# Shaping a nanobody against a Corynebacterium N-acetyltransferase

An arginine projects from a helix of the target, a Corynebacterium N-acetyltransferase, offering both a positive charge and a hydrocarbon stem to lean against. Around it lie hydrophobic side chains, lysines and a strand bearing glutamate. All structures and binding effects described here are computed predictions, not measurements.

Target sequence: MTLVDKKNNDVSVSRNEAESRYEITYADAAKPAGFAEYLINDNDRIFYHTEIDDQFGGRGLASILVGEALKDTFPSGQVVVGLCPFVKGHVEKKGYDGAYRDGTKDDMAFIREMKR

Starting nanobody: EVQLVESGGGLVQPGGSLRLSCAASGRISESYVMGWFRQAPGKGRELVASIMWSSDISYYPDSVEGRFTISRDNAKRMVYLQMNSLRAEDTAVYYCAAAKGIDRIEKAEYWGQGTQVTVSS

Numbering runs sequentially along each chain, without antibody conventions. The nanobody engages the site through its three binding loops: CDR1 meets target Pro85, CDR2 lies across target Leu83 and Met108, and CDR3 forms salt bridges with target Glu37 and that arginine, Arg112. Each candidate adds mutations to the running best and is compared with it.

## Glu30 to isoleucine, Tyr59 to valine, Glu106 to aspartate

The first candidate has isoleucine in place of Glu30 (CDR1), valine in place of Tyr59 (CDR2) and aspartate in place of Glu106 (CDR3). Glu30 rests against target Pro85, Tyr59 against target Met108 and Arg112, and Glu106 pairs with Arg112.

Predicted affinity rises, and all three mutations are carried forward. Ile30 covers target Pro85 and Phe86, a nonpolar patch that plausibly prefers hydrocarbon to carboxylate. Val59 nestles against target Lys105, Met108 and Ala109, while Asp106 keeps the salt bridge and lies closer along Arg112. Framework Glu65 also gains a bridge to target Lys105, though Ile57 and Arg104 shed some contacts. No single mutation can take the credit.

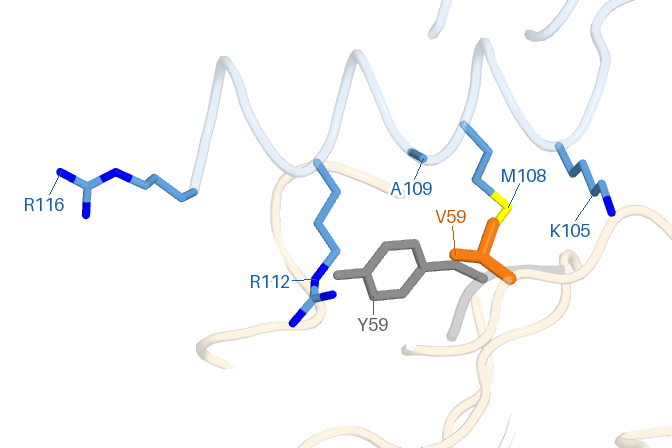
Valine (orange) in place of Tyr59 (gray), with target Lys105, Met108, Ala109, Arg112 and Arg116 in blue. The close-ups each come from a single predicted structure, whose polar contacts are dashed; the discussion ignores those that don't recur across predictions.

## Lys100 to asparagine, Gly101 to alanine, Ile105 to phenylalanine

CDR3 receives asparagine in place of Lys100, alanine in place of Gly101 and phenylalanine in place of Ile105. Lys100 makes a backbone hydrogen bond to target His49, which Gly101 only grazes; Ile105 brushes target Arg112.

Predicted affinity falls sharply. The model cannot place this nanobody reliably, so its contacts offer no explanation. Losing glycine's flexibility or adding a ring might distort the loop.

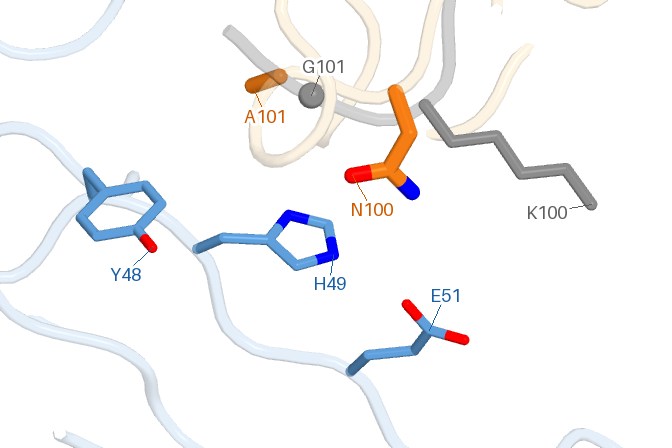
Asparagine and alanine in place of Lys100 and Gly101, overlaid on the earlier pose near target Tyr48, His49 and Glu51.

## Asp106 to methionine

Methionine in place of Asp106 changes the residue paired with target Arg112. By the model, this candidate is less likely to bind. Met106 finds no lasting partner, and the bridge from Glu65 to target Lys105 also disappears. A neutral side chain apparently cannot replace a carboxylate beside arginine, so aspartate stays.

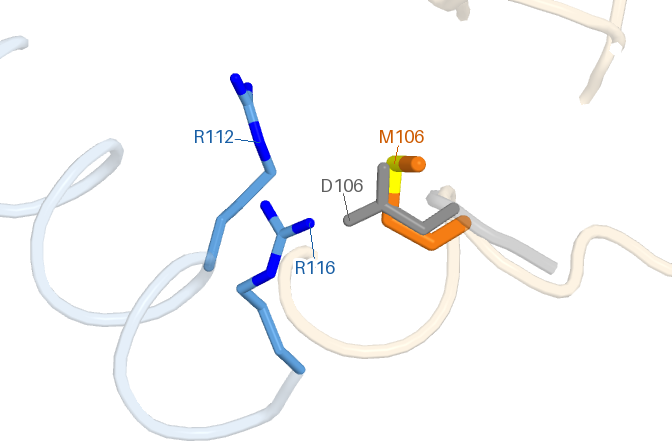
Methionine in place of Asp106, beside target Arg112 and Arg116.

## Ile102 to proline

This candidate puts proline in place of Ile102, a CDR3 residue touching target Leu83, Met108, Ile111 and Arg112.

Predicted affinity rises, and proline joins the running best. Pro102 sits against target Tyr48 and Ile111, and Lys100 gains a salt bridge to target Glu51. Proline restricts backbone rotation, so a better-organized loop may outweigh the surrendered contacts.

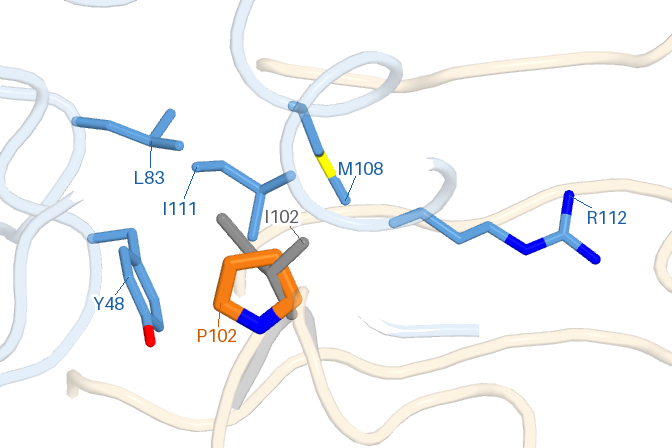
Proline in place of Ile102, among target Tyr48, Leu83, Met108, Ile111 and Arg112.

## Ser58 to leucine

Leucine in place of Ser58 enlarges a CDR2 residue that just skims target Lys105. The candidate is much less likely to bind, by the model, and is dropped. No dependable pose emerges. Given how little serine touches, the cause may lie in the nanobody's own structure.

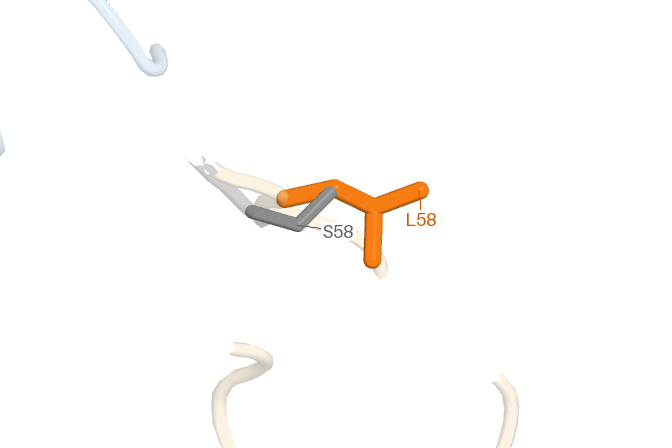
Leucine in place of Ser58, with no target residue near enough to draw.

## Asp103 to phenylalanine, Ile105 to leucine

Here CDR3 takes phenylalanine in place of Asp103 and leucine in place of Ile105. Asp103 contacts target Tyr48 and Lys115 but sits near the like-charged target Glu37; Ile105 now leans on target Arg112.

Predicted affinity falls steeply, and the complex has no trustworthy arrangement. Either mutation could be responsible. Removing an apparent charge repulsion evidently does not guarantee a gain.

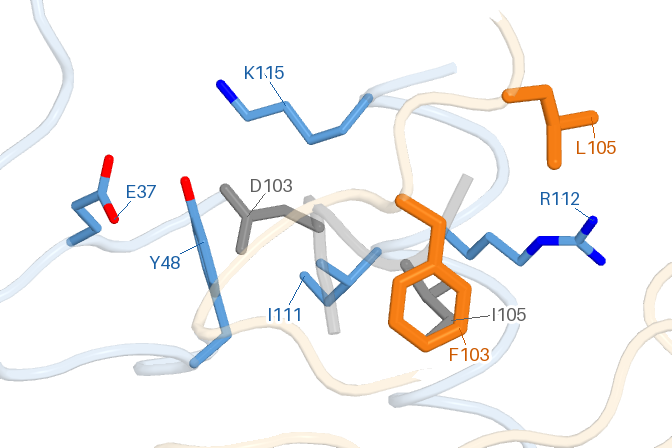
Phenylalanine and leucine in place of Asp103 and Ile105, overlaid on the earlier pose near target Glu37, Tyr48, Ile111, Arg112 and Lys115.

## Ile57 to leucine

Leucine in place of Ile57 moves the branch point of a CDR2 side chain lying against target Lys105 and Met108.

Predicted affinity holds about level, and isoleucine is retained. Leu57 shifts to target Thr104, while Ile30, Lys100 and Pro102 lose their respective contacts with target Phe86, Glu51 and Tyr48. The position seems to tolerate either isomer, though the contacts do not explain why those losses cost so little.

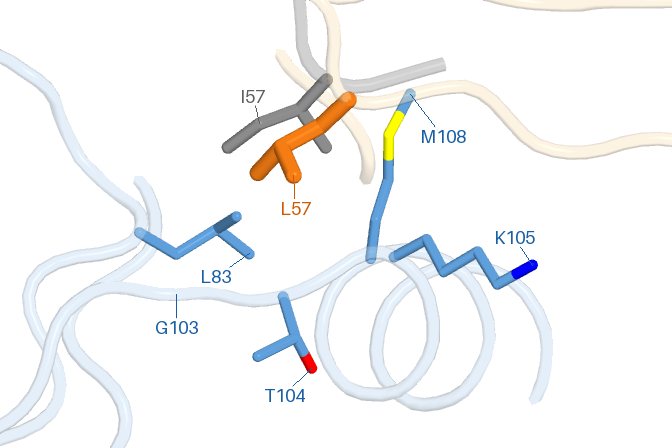
Leucine in place of Ile57, near target Leu83, Gly103, Thr104, Lys105 and Met108.

## Pro102 to tyrosine, Ile105 to serine

The next candidate combines tyrosine in place of Pro102, which touches target Tyr48 and Ile111, with serine in place of Ile105, the neighbor of target Arg112.

By the model, it is far less likely to bind, and its position on the target is unresolved. Tyrosine may be too bulky, or serine may remove useful hydrophobic surface; the pair cannot distinguish these explanations.

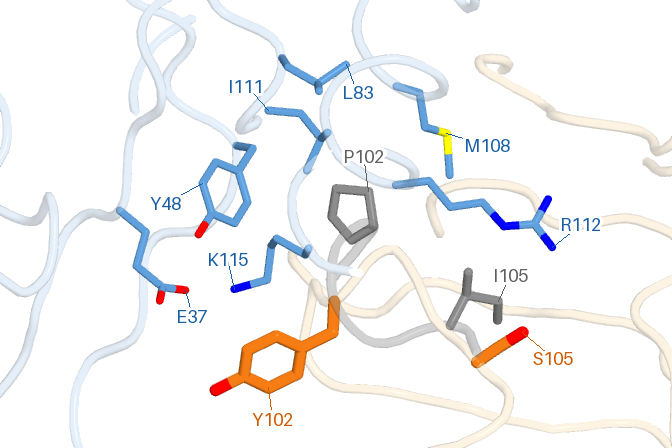
Tyrosine and serine in place of Pro102 and Ile105, near target Tyr48, Ile111, Arg112 and their neighbors.

## Arg27 to lysine, Asp106 to glutamate

Lysine in place of Arg27 (CDR1) and glutamate in place of Asp106 both preserve charge. Arg27 forms a salt bridge with target Asp54, and Asp106 both bridges to and lies along target Arg112.

A large fall in predicted affinity follows, and both are discarded. Lys27 hardly reaches target Asp54. Glu106 keeps its bridge without the close packing, framework Leu47 leaves target Arg112, and Pro102 trades target Ile111 for Met108. Side-chain geometry appears to matter as well as charge, at one position or both.

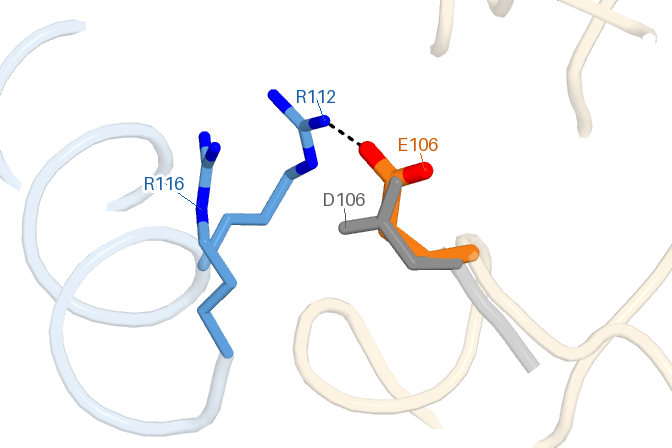
Glutamate in place of Asp106, beside target Arg112 and Arg116.

## Ser31 to threonine, Ile105 to tyrosine

Threonine in place of Ser31 accompanies tyrosine in place of Ile105. Ser31, in CDR1, lightly touches target His49, Thr50, Pro85 and Phe86, while Ile105 meets target Arg112.

Predicted affinity falls a long way, leaving the running best unchanged. Thr31 contacts target Phe86 and Tyr105 still reaches Arg112, but Ile30, Val59 and Pro102 lose target Phe86, Lys105 and Ile111, respectively. Added bulk at either position may nudge all three loops out of register.

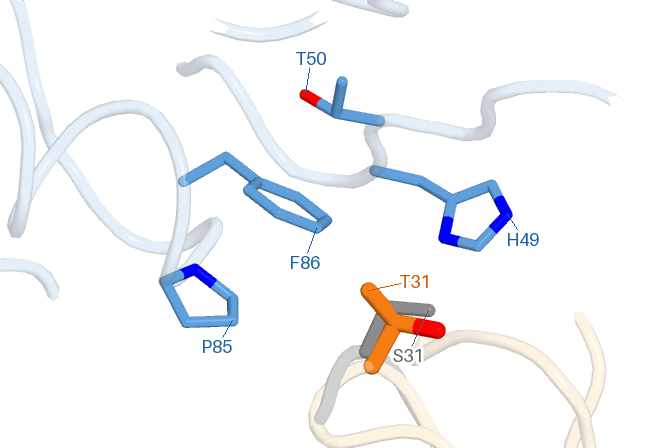
Threonine in place of Ser31, near target His49, Thr50, Pro85 and Phe86.

## Arg104 to tyrosine

This candidate has tyrosine in place of Arg104, the CDR3 partner of target Glu37. The model makes it less likely to bind, so arginine remains. Tyr104 makes no persistent contact, and the lost salt bridge is the probable cost.

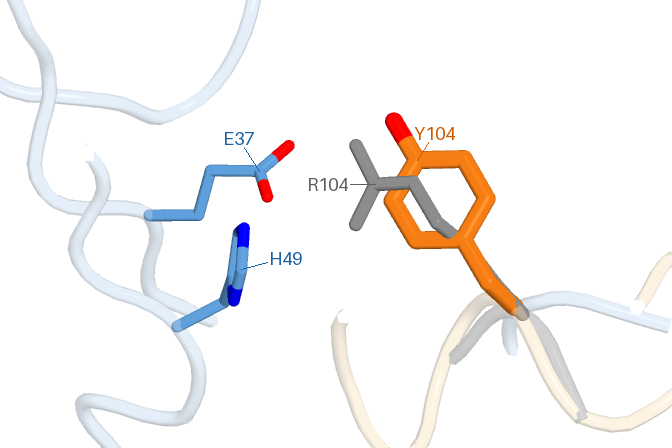
Tyrosine in place of Arg104, near target Glu37 and His49.

## Ser29 to proline, Lys107 to arginine

Proline in place of Ser29 (CDR1) comes with arginine in place of Lys107 (CDR3). Neither original residue touches the target consistently.

Predicted affinity rises, and this becomes the running best. Arg107 donates a hydrogen bond to the backbone of target Lys115, a role suited to its broad guanidinium group. Pro29 still has no stable partner but may stiffen CDR1. Their contributions are not separated.

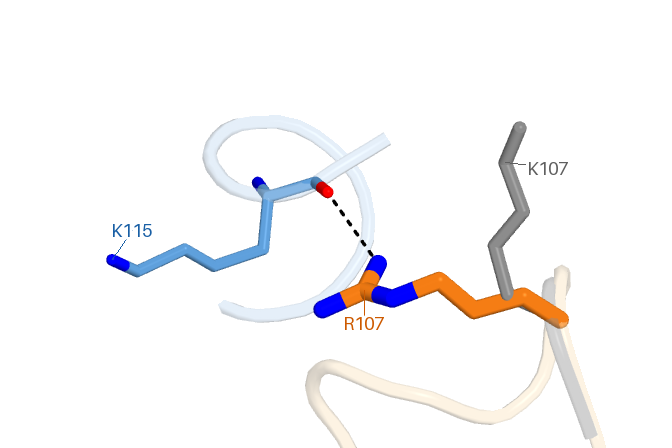
Arginine in place of Lys107, beside target Lys115.

## Arg104 to proline

Proline in place of Arg104 again changes the partner of target Glu37. This time the fall in predicted affinity is large, and the mutation is dropped. Pro104 turns toward target Arg112 and Lys115, Asp103 withdraws from target Tyr48 and Glu37, and Ile30 leaves target Pro85. Like tyrosine, proline forfeits the salt bridge; it probably also reshapes CDR3.

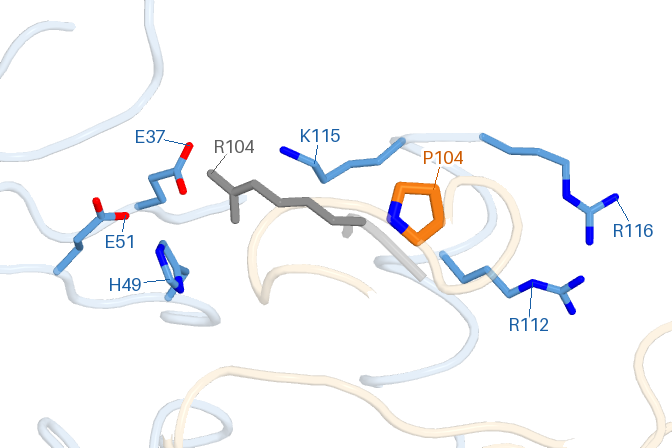
Proline in place of Arg104, with target Glu37, Arg112, Lys115 and nearby residues.

## Ser50 to phenylalanine, Ile105 to leucine

Phenylalanine in place of Ser50 is paired with leucine in place of Ile105. Ser50, in CDR2, scarcely reaches target Met108, and Ile105 rests against target Arg112.

The candidate is much less likely to bind, by the model, and is set aside. Phe50 contacts target Met108 and Arg112, but Leu105 only grazes the arginine. Ile30, Val33 and Val59 lose target Pro85, Met108 and Ala109, respectively. The ring may act as a wedge, although leucine could also contribute.

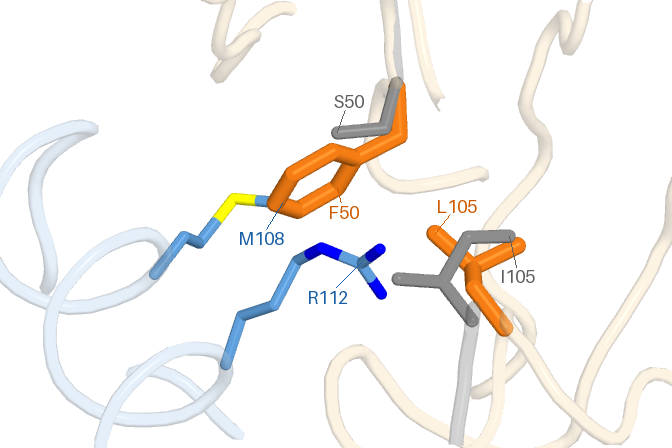
Phenylalanine and leucine in place of Ser50 and Ile105, beside target Met108 and Arg112.

## Asp106 to glycine

Glycine in place of Asp106 removes a side chain that now bridges to both target Arg112 and Arg116. Predicted affinity falls heavily, so aspartate is kept. Gly106 holds no regular contact and Arg107 loses its hydrogen bond, though Pro102 gains target Met108. As with methionine, the missing charge is a likely cause, perhaps compounded by a looser backbone.

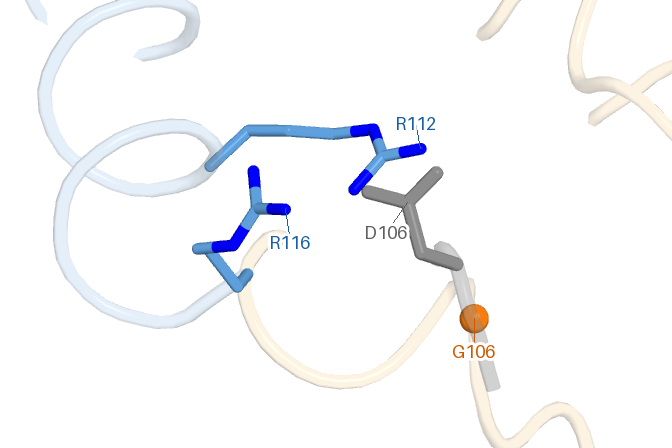
Glycine in place of Asp106, near target Arg112 and Arg116.

## Ser58 to phenylalanine

Phenylalanine in place of Ser58 puts a ring where serine skims target Lys105. By the model, binding becomes far less likely, and serine stays. Phe58 touches just as lightly; Ile57 gains target Gly103 and Val59 loses target Ala109. These small shifts hardly explain the fall, but the leucine result likewise suggests that large hydrophobic residues disturb CDR2 here.

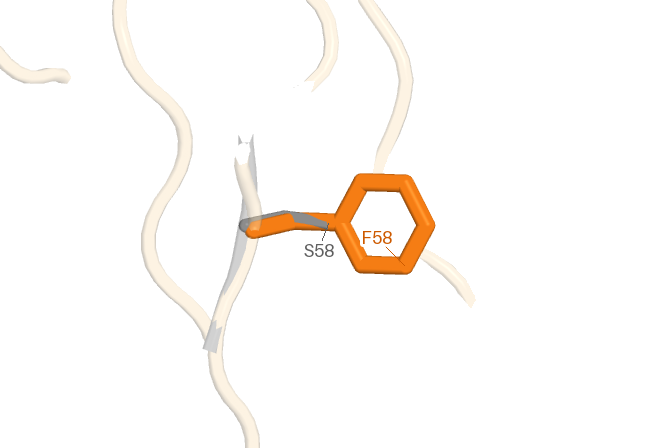
Phenylalanine in place of Ser58, with no target residue close enough to show.

## The resulting design

The best design overall carries Pro29, Ile30, Val59, Pro102, Asp106 and Arg107. Its predicted affinity is far above that of the start, and its interface is modelled with confidence.

Final nanobody: EVQLVESGGGLVQPGGSLRLSCAASGRIPISYVMGWFRQAPGKGRELVASIMWSSDISVYPDSVEGRFTISRDNAKRMVYLQMNSLRAEDTAVYYCAAAKGPDRIDRAEYWGQGTQVTVSS

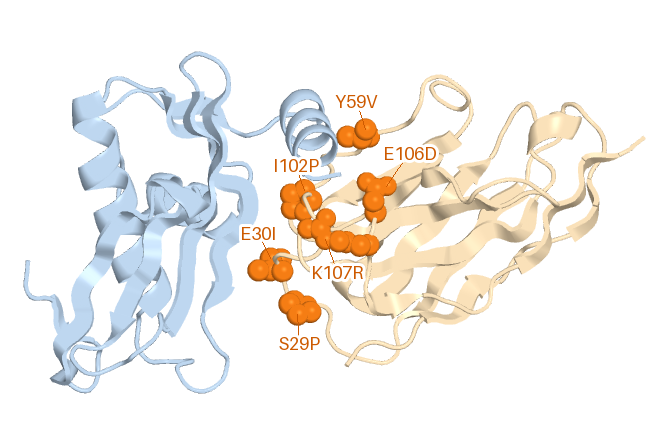
The final complex, with the target pale blue, the nanobody pale orange and side chains that differ from the start as orange spheres.

## What this target asks of a binder

The predictions favor complementary charges in CDR3: an acid at nanobody position 106, aspartate in the best design, for target Arg112 and Arg116, and arginine at 104 for target Glu37. Single mutations support both. Arg107 and Lys100 add hydrogen bonds involving backbone atoms, and framework Glu65 pairs with target Lys105.

The nonpolar surfaces are matched by modestly sized hydrophobic side chains. Nanobody Ile30 covers target Pro85 and Phe86, while Val33, Met52, Ile57 and Val59 surround target Met108. Proline at 102, the only gain isolated by a single mutation, meets target Tyr48 and Ile111.

The predictions argue against neutral residues at nanobody positions 104 and 106 and against large hydrophobic ones at 58. They also counsel caution about enlarging Ser31, Ser50 or Gly101 and about replacing Arg27, Asp103 or Ile105, although each of these changes only in combination. Above all, they disfavor bulk that gains a local contact while the rest of the interface slips.